Researcher: The target is a DUF4326 domain-containing protein: MPKVLNKKHDTIPLGEAVYIGRPTVYGNPFIIGQHGDRDEVIRKYAEYLIQNPDLMKQVRSELRGKDLVCWCAPEPCHGDVLLYYANFEEY

The starting design is an antibody Fv: VH: EVQLVQSGAEVKKPGSSVKVSCKASGYTFTDYQMHWVRQAPGQGLEWIGEIDPEEGVQNYNQKFKDRATLTVDKSTSTAYMELSSLRSEDTAVYYCARLTVPDTFEDDPIIWGQGTLVTVSS VL: DIQMTQSPSSVSASVGDRVTITCKASQGIISNPAWYQQKPGKSPKLLIYARNKRASGVPSRFSDSGSGTDFTLTISSLQPEDFATYFCQQFRVLPDTFGGGTKVEIK

How does it sit on the target?

Modeller: All structures and binding effects here, however plausible, are predictions rather than measurements. H: and L: mark the antibody's heavy and light chains, each numbered sequentially; unprefixed residues belong to the target.

Acidic H:E50, H:D52 and H:E54 in CDR-H2 form salt bridges with K7 or K8. CDR-H3 lies against Y19, R22 and W71. CDR-L3 hydrogen-bonds to the backbone of G15 and Y19, while the other light-chain loops reach V25, Q58 and E62.

Researcher: What happens with H:P102T and H:T104V in CDR-H3?

Modeller: The proline rests against W71, and the threonine grazes R22 and I31. Computed binding goes down, so the starting design stays. The mutant has no reliable pose, and neither mutation can be singled out.

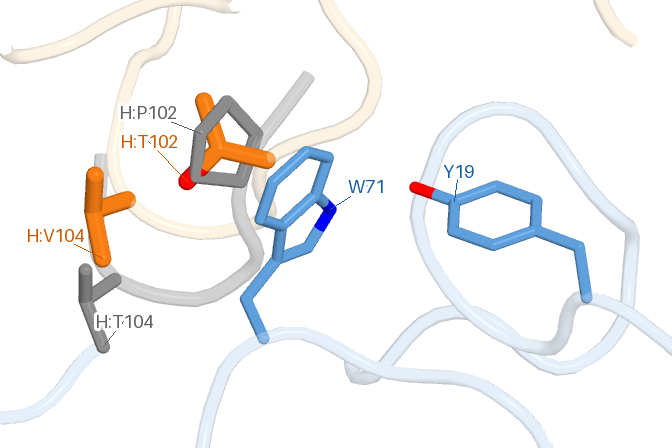
H:P102T and H:T104V with Y19 and W71, showing old side chains in gray, new ones in orange and target residues in blue. Only one of the repeated predictions is pictured each time, with dashes for its possible hydrogen bonds; the text counts only contacts that most of the models share.

Researcher: And H:V57S with L:Y49F?

Modeller: The CDR-H2 valine contacts H9, and the framework tyrosine contacts P23. This pair underperforms in silico. Its placement is uncertain, though losing either valine's bulk or tyrosine's hydroxyl could matter.

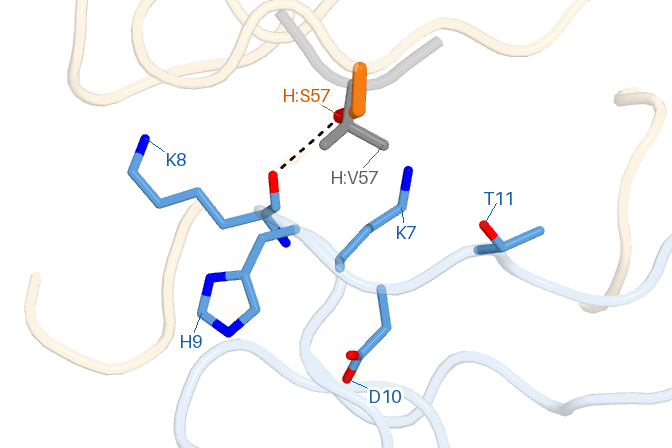
H:V57S with target residues K7 through T11.

Researcher: What about H:T100L?

Modeller: This CDR-H3 threonine sits against K7 and Y19. Predicted binding is much stronger, making this mutant the current lead. Leucine keeps those contacts and reaches W71, while H:D103 trades its hydrogen bond to H78 for contact with W71. The larger nonpolar side chain probably fills the space between the aromatic rings better.

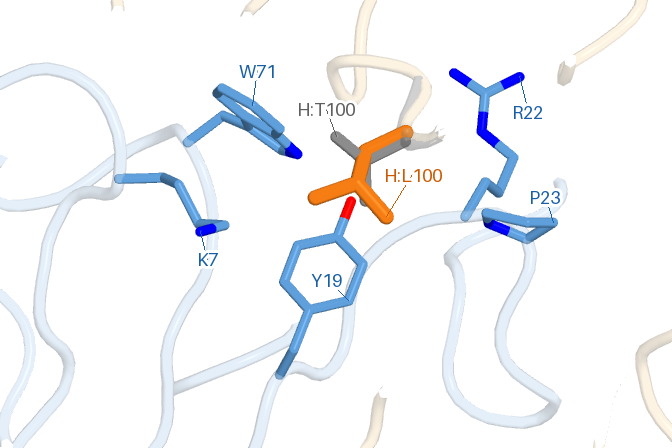
H:T100L with K7, Y19 and W71.

Researcher: How does L:R92H fare in CDR-L3?

Modeller: The arginine touches V18, forms a salt bridge with E62 and pairs backbones with Y19. The mutation is expected to reduce affinity. Histidine keeps the backbone bond and meets T24, but leaves V18 and E62. Losing the charge pair may be costly in this design, and hydrogen bonds from H:N59 and L:S31 also disappear.

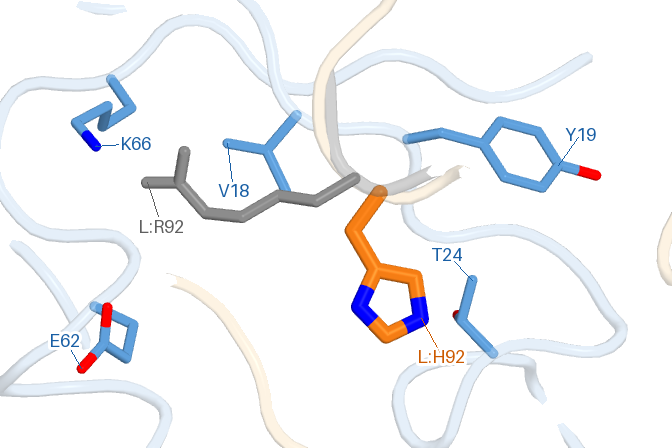
L:R92H with V18, Y19, T24 and E62.

Researcher: Suppose CDR-H3 takes H:F105D and H:E106H.

Modeller: H:F105 bonds to R22 through its backbone, and H:E106 hydrogen-bonds to Q34. Predicted binding is weaker. The R22 bond survives, but histidine only brushes Q34. That lost bond might explain the result, although the aspartate could contribute.

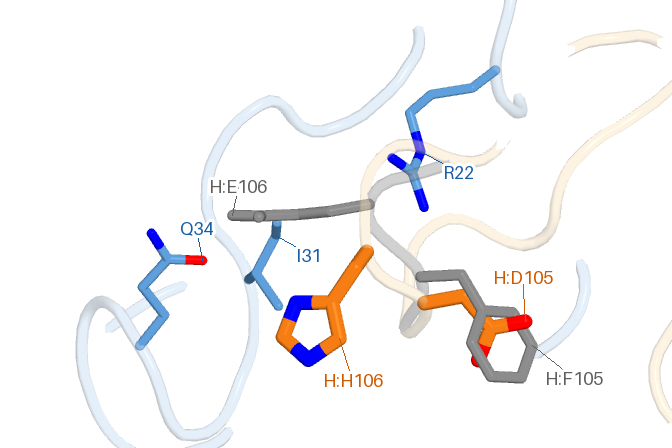
H:F105D and H:E106H with R22, I31 and Q34.

Researcher: What about H:E106P together with L:R92H?

Modeller: These replace the glutamate bonded to Q34 and the arginine paired with E62. Computed binding goes down sharply, with no dependable pose. The drop exceeds that of L:R92H alone, suggesting that proline adds a penalty, perhaps by constraining CDR-H3.

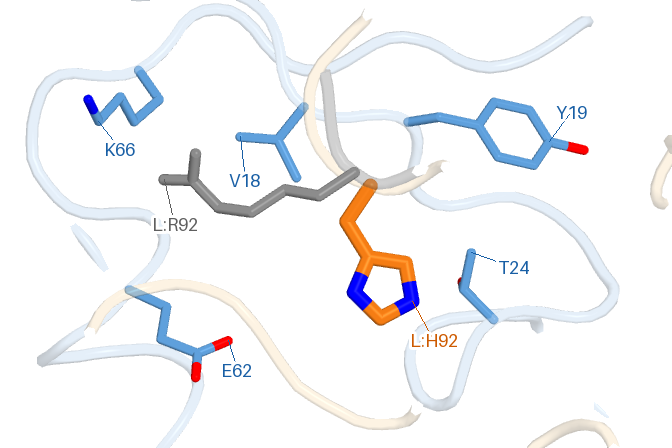
L:R92H with V18, Y19, E62 and K66.

Researcher: And H:Q33E in CDR-H1?

Modeller: The glutamine hydrogen-bonds to K7 and lies against W71. This mutation is predicted to diminish binding greatly. No trustworthy pose emerges. Although glutamate might seem suited to a lysine, partly burying another acid near H:E50 may cost more than it returns.

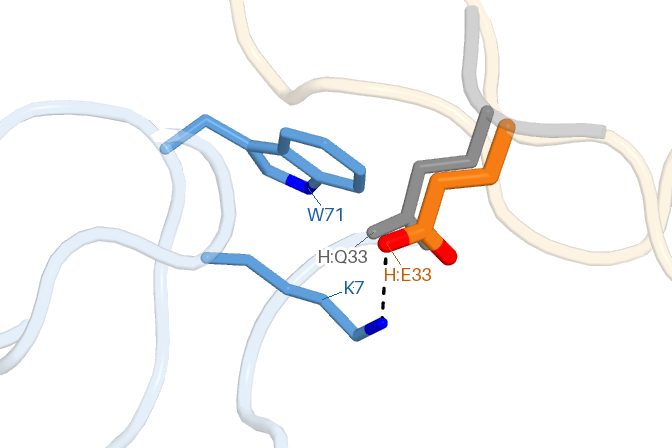
H:Q33E with K7 and W71.

Researcher: What does L:R51F do in CDR-L2?

Modeller: The arginine leans on V25 and hydrogen-bonds to Q58. The mutant underperforms the current lead in silico. Phenylalanine retains the V25 contact but cannot supply the hydrogen bond, which is the likely cost.

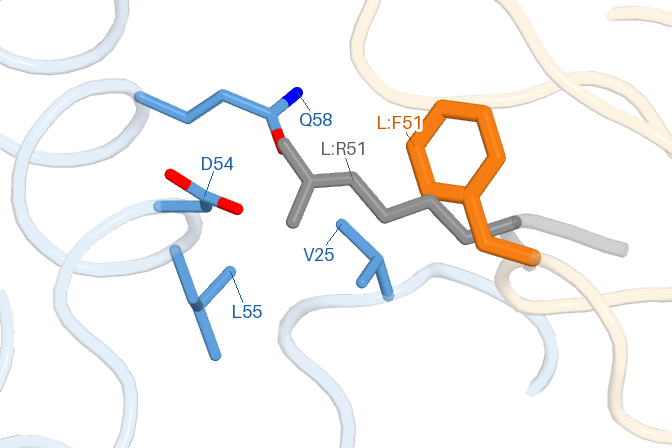
L:R51F with V25, D54, L55 and Q58.

Researcher: How about H:D103L with L:R51N?

Modeller: The CDR-H3 aspartate touches W71 and bonds to R22 through its backbone; the arginine spans V25 and Q58. Together the mutations are expected to reduce affinity. Leucine keeps the R22 bond but leaves W71, while the shorter asparagine loses Q58 and scarcely reaches V25. Either site could be responsible.

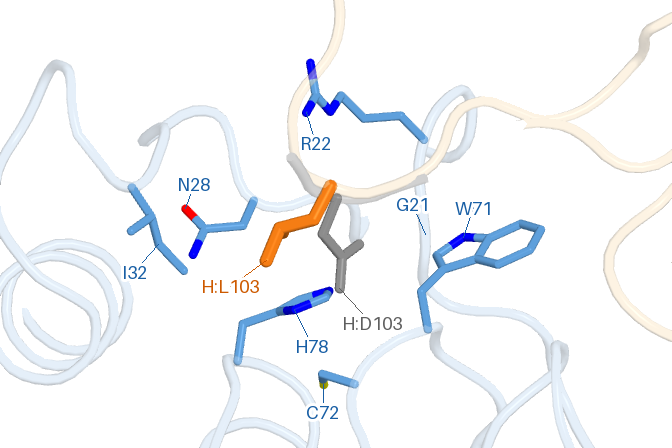
H:D103L with R22, W71 and H78.

Researcher: And H:V101K?

Modeller: This CDR-H3 valine nestles against R22, and their backbones share a hydrogen bond. Predicted binding is far weaker. The pose is unresolved, but a long, positive side chain plausibly fits poorly so close to that arginine.

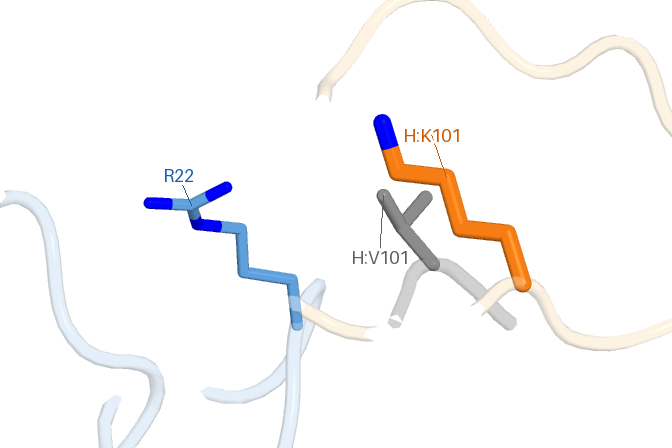
H:V101K with R22.

Researcher: What comes of H:D103N plus L:A50L?

Modeller: The aspartate contacts R22 and W71, while the CDR-L2 alanine skims P23, T24 and V25. Computed binding goes down steeply, and the mutant cannot be placed reliably. Crowding by leucine and loss of the negative charge are both possible causes.

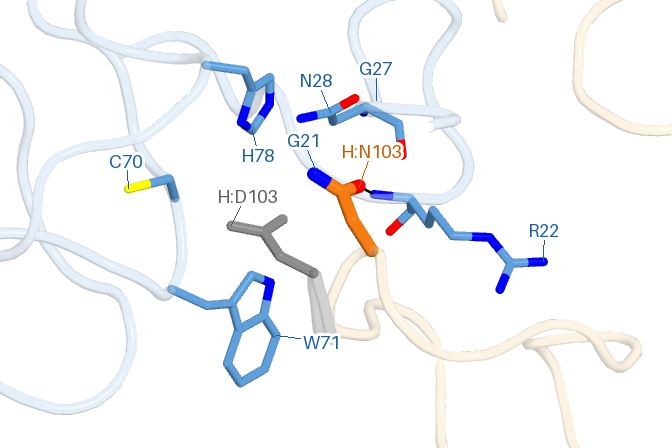
H:D103N with R22, W71 and H78.

Researcher: What about H:P102D on its own?

Modeller: The proline lies against W71, with its backbone bonded to R22. The mutant underperforms badly in silico and has no settled pose. Aspartate probably replaces neither proline's nonpolar surface nor its restraint on the loop.

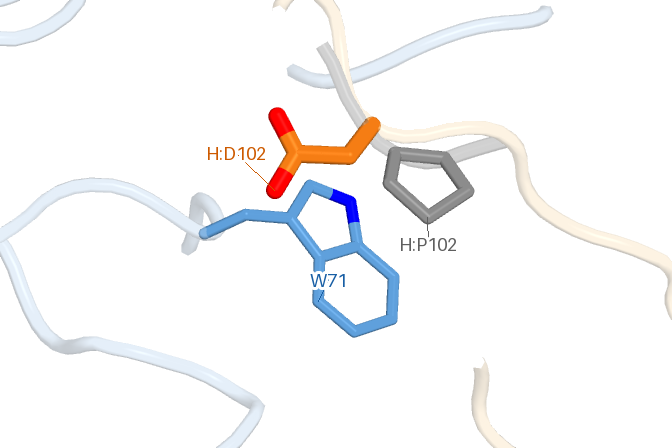
H:P102D with W71.

Researcher: And L:I29K in CDR-L1?

Modeller: In the current lead, the isoleucine makes only glancing contact with S61 and E62. The mutation is predicted to boost binding and is carried forward with H:T100L. Lysine settles against E62, and L:N32 gains a hydrogen bond to Q58, though L:S31 loses its bond to E62. Opposite charges probably help, even without a modelled salt bridge.

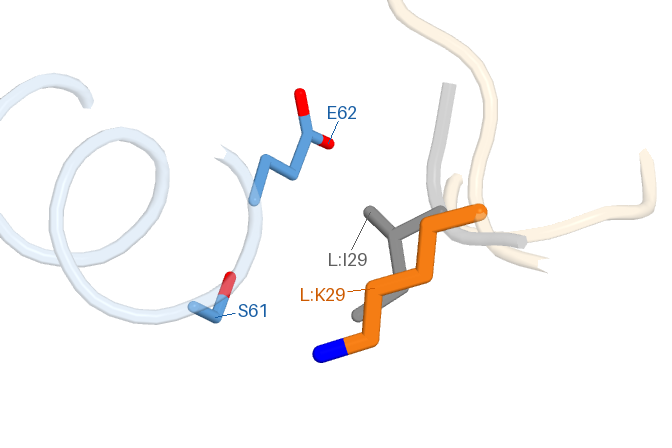
L:I29K with S61 and E62.

Researcher: How does H:L100F compare?

Modeller: The leucine contacts K7, Y19 and W71. Predicted binding is much weaker. Phenylalanine touches the same residues, but L:R51 loses V25, L:F91 loses Y19, and L:R92 approaches the similarly charged K66. The rigid ring may be too bulky, shifting the light chain's seating.

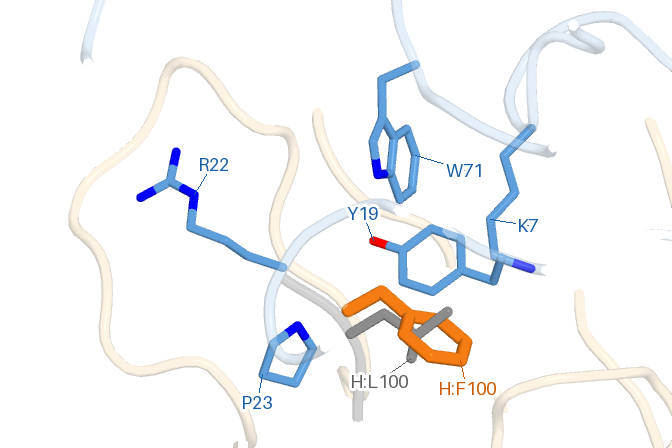
H:L100F with K7, Y19 and W71.

Researcher: What about H:F105K with L:R92H?

Modeller: The phenylalanine's backbone bonds to R22; the arginine engages V18, Y19 and E62. This pair outperforms the current lead in silico, and both mutations are kept. Lysine preserves the R22 bond, and histidine holds V18 and Y19 but releases E62. Elsewhere, H:V101 gains a backbone bond to W71, and L:S31 meets Y26.

L:R92H alone underperforms in the earlier background, so H:F105K may compensate, or L:K29 may make a second positive charge near E62 dispensable. No mutant separates these possibilities.

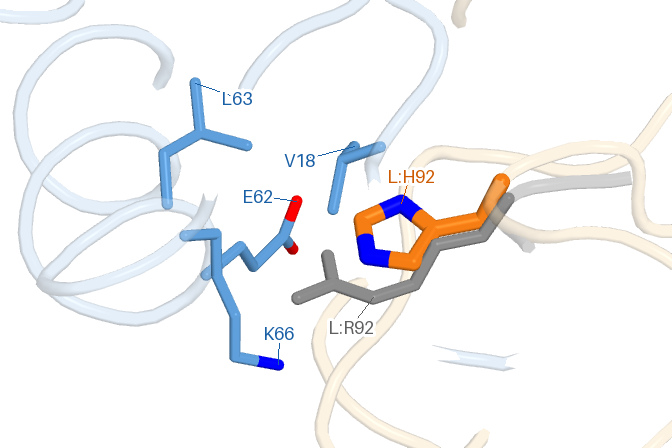
L:R92H with V18, E62, L63 and K66.

Researcher: And L:S31V?

Modeller: That CDR-L1 serine now rests against Y26. Computed binding goes down. Valine loses Y26 and only grazes Q58, suggesting that a branched side chain fits this spot less well.

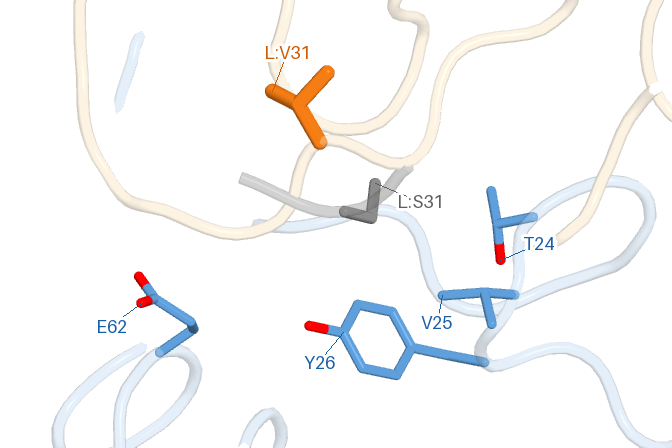
L:S31V with T24, V25, Y26 and E62.

Researcher: What does H:P102Y do?

Modeller: The proline still contacts W71 and makes its backbone bond to R22. The mutation is expected to reduce affinity substantially. Tyrosine keeps both interactions, and H:D103 gains a bond to R22, so the contacts do not explain the drop. Proline's control of loop shape may be what matters.

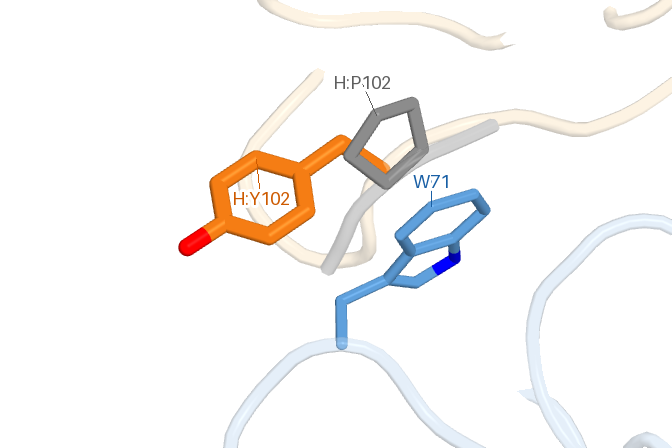
H:P102Y with W71.

Researcher: And L:R51Y with L:P95Q?

Modeller: The arginine engages V25 and Q58, while the CDR-L3 proline lightly touches L14. Predicted binding is far weaker. Tyrosine finds no lasting contact, and glutamine merely brushes L14 and G15. H:N59 also loses its bond to I12, and L:V93 leaves V18. Removing the arginine, loosening CDR-L3 or both could be responsible.

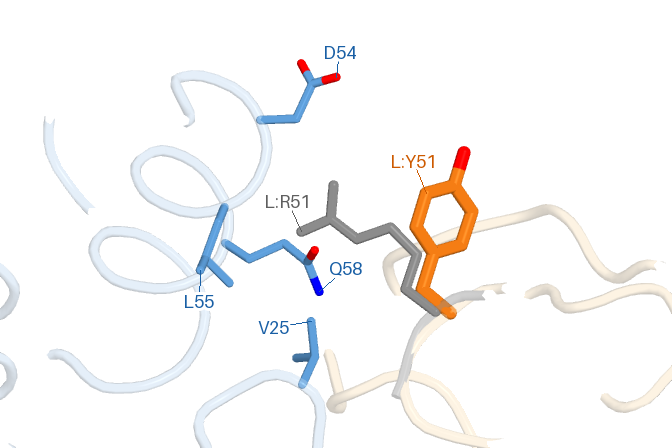
L:R51Y with V25, D54, L55 and Q58.

Researcher: Which design ranks highest overall?

Modeller: The one carrying H:T100L, H:F105K, L:I29K and L:R92H. Its predicted binding is much stronger than the starting design's, and its interface is modelled with confidence.

Its sequence is: VH: EVQLVQSGAEVKKPGSSVKVSCKASGYTFTDYQMHWVRQAPGQGLEWIGEIDPEEGVQNYNQKFKDRATLTVDKSTSTAYMELSSLRSEDTAVYYCARLLVPDTKEDDPIIWGQGTLVTVSS VL: DIQMTQSPSSVSASVGDRVTITCKASQGKISNPAWYQQKPGKSPKLLIYARNKRASGVPSRFSDSGSGTDFTLTISSLQPEDFATYFCQQFHVLPDTFGGGTKVEIK

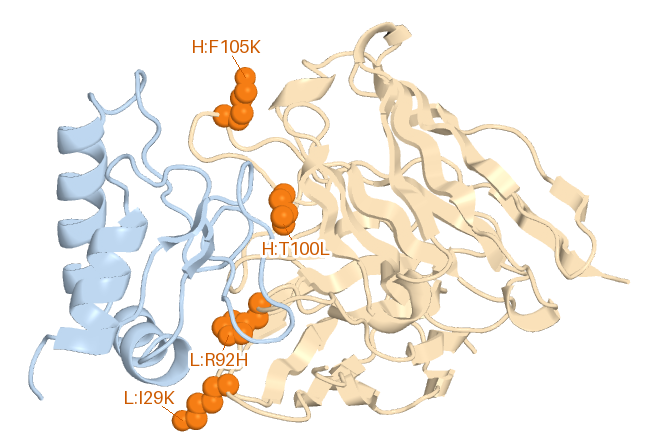
The whole final complex, with the target pale blue, the binder pale orange and side chains that differ from the start as orange spheres.

Researcher: What does this target want from a binder?

Modeller: The predictions favor a closely fitted CDR-H3 along Y19, R22 and W71: a medium-sized aliphatic side chain at H:100, valine at H:101 and proline at H:102, with the loop's backbone holding R22. Neutral H:Q33 suits the spot beside K7 and W71. The CDR-H2 acids facing K7 and K8, and L:L94 against I12 and L14, also carry the interface, though no mutant tests them.

On the light chain, the predictions favor lysine at L:29 near E62, a small residue at L:31, and arginine at L:51 to reach both V25 and Q58. Histidine at L:92 is supported only alongside H:K105 and L:K29.

They argue against aromatic bulk at H:100, H:102 or L:51, and against new charges at H:33, H:101 or H:102. Neither a nearby opposite charge nor a preserved set of contacts guarantees that computed binding holds up.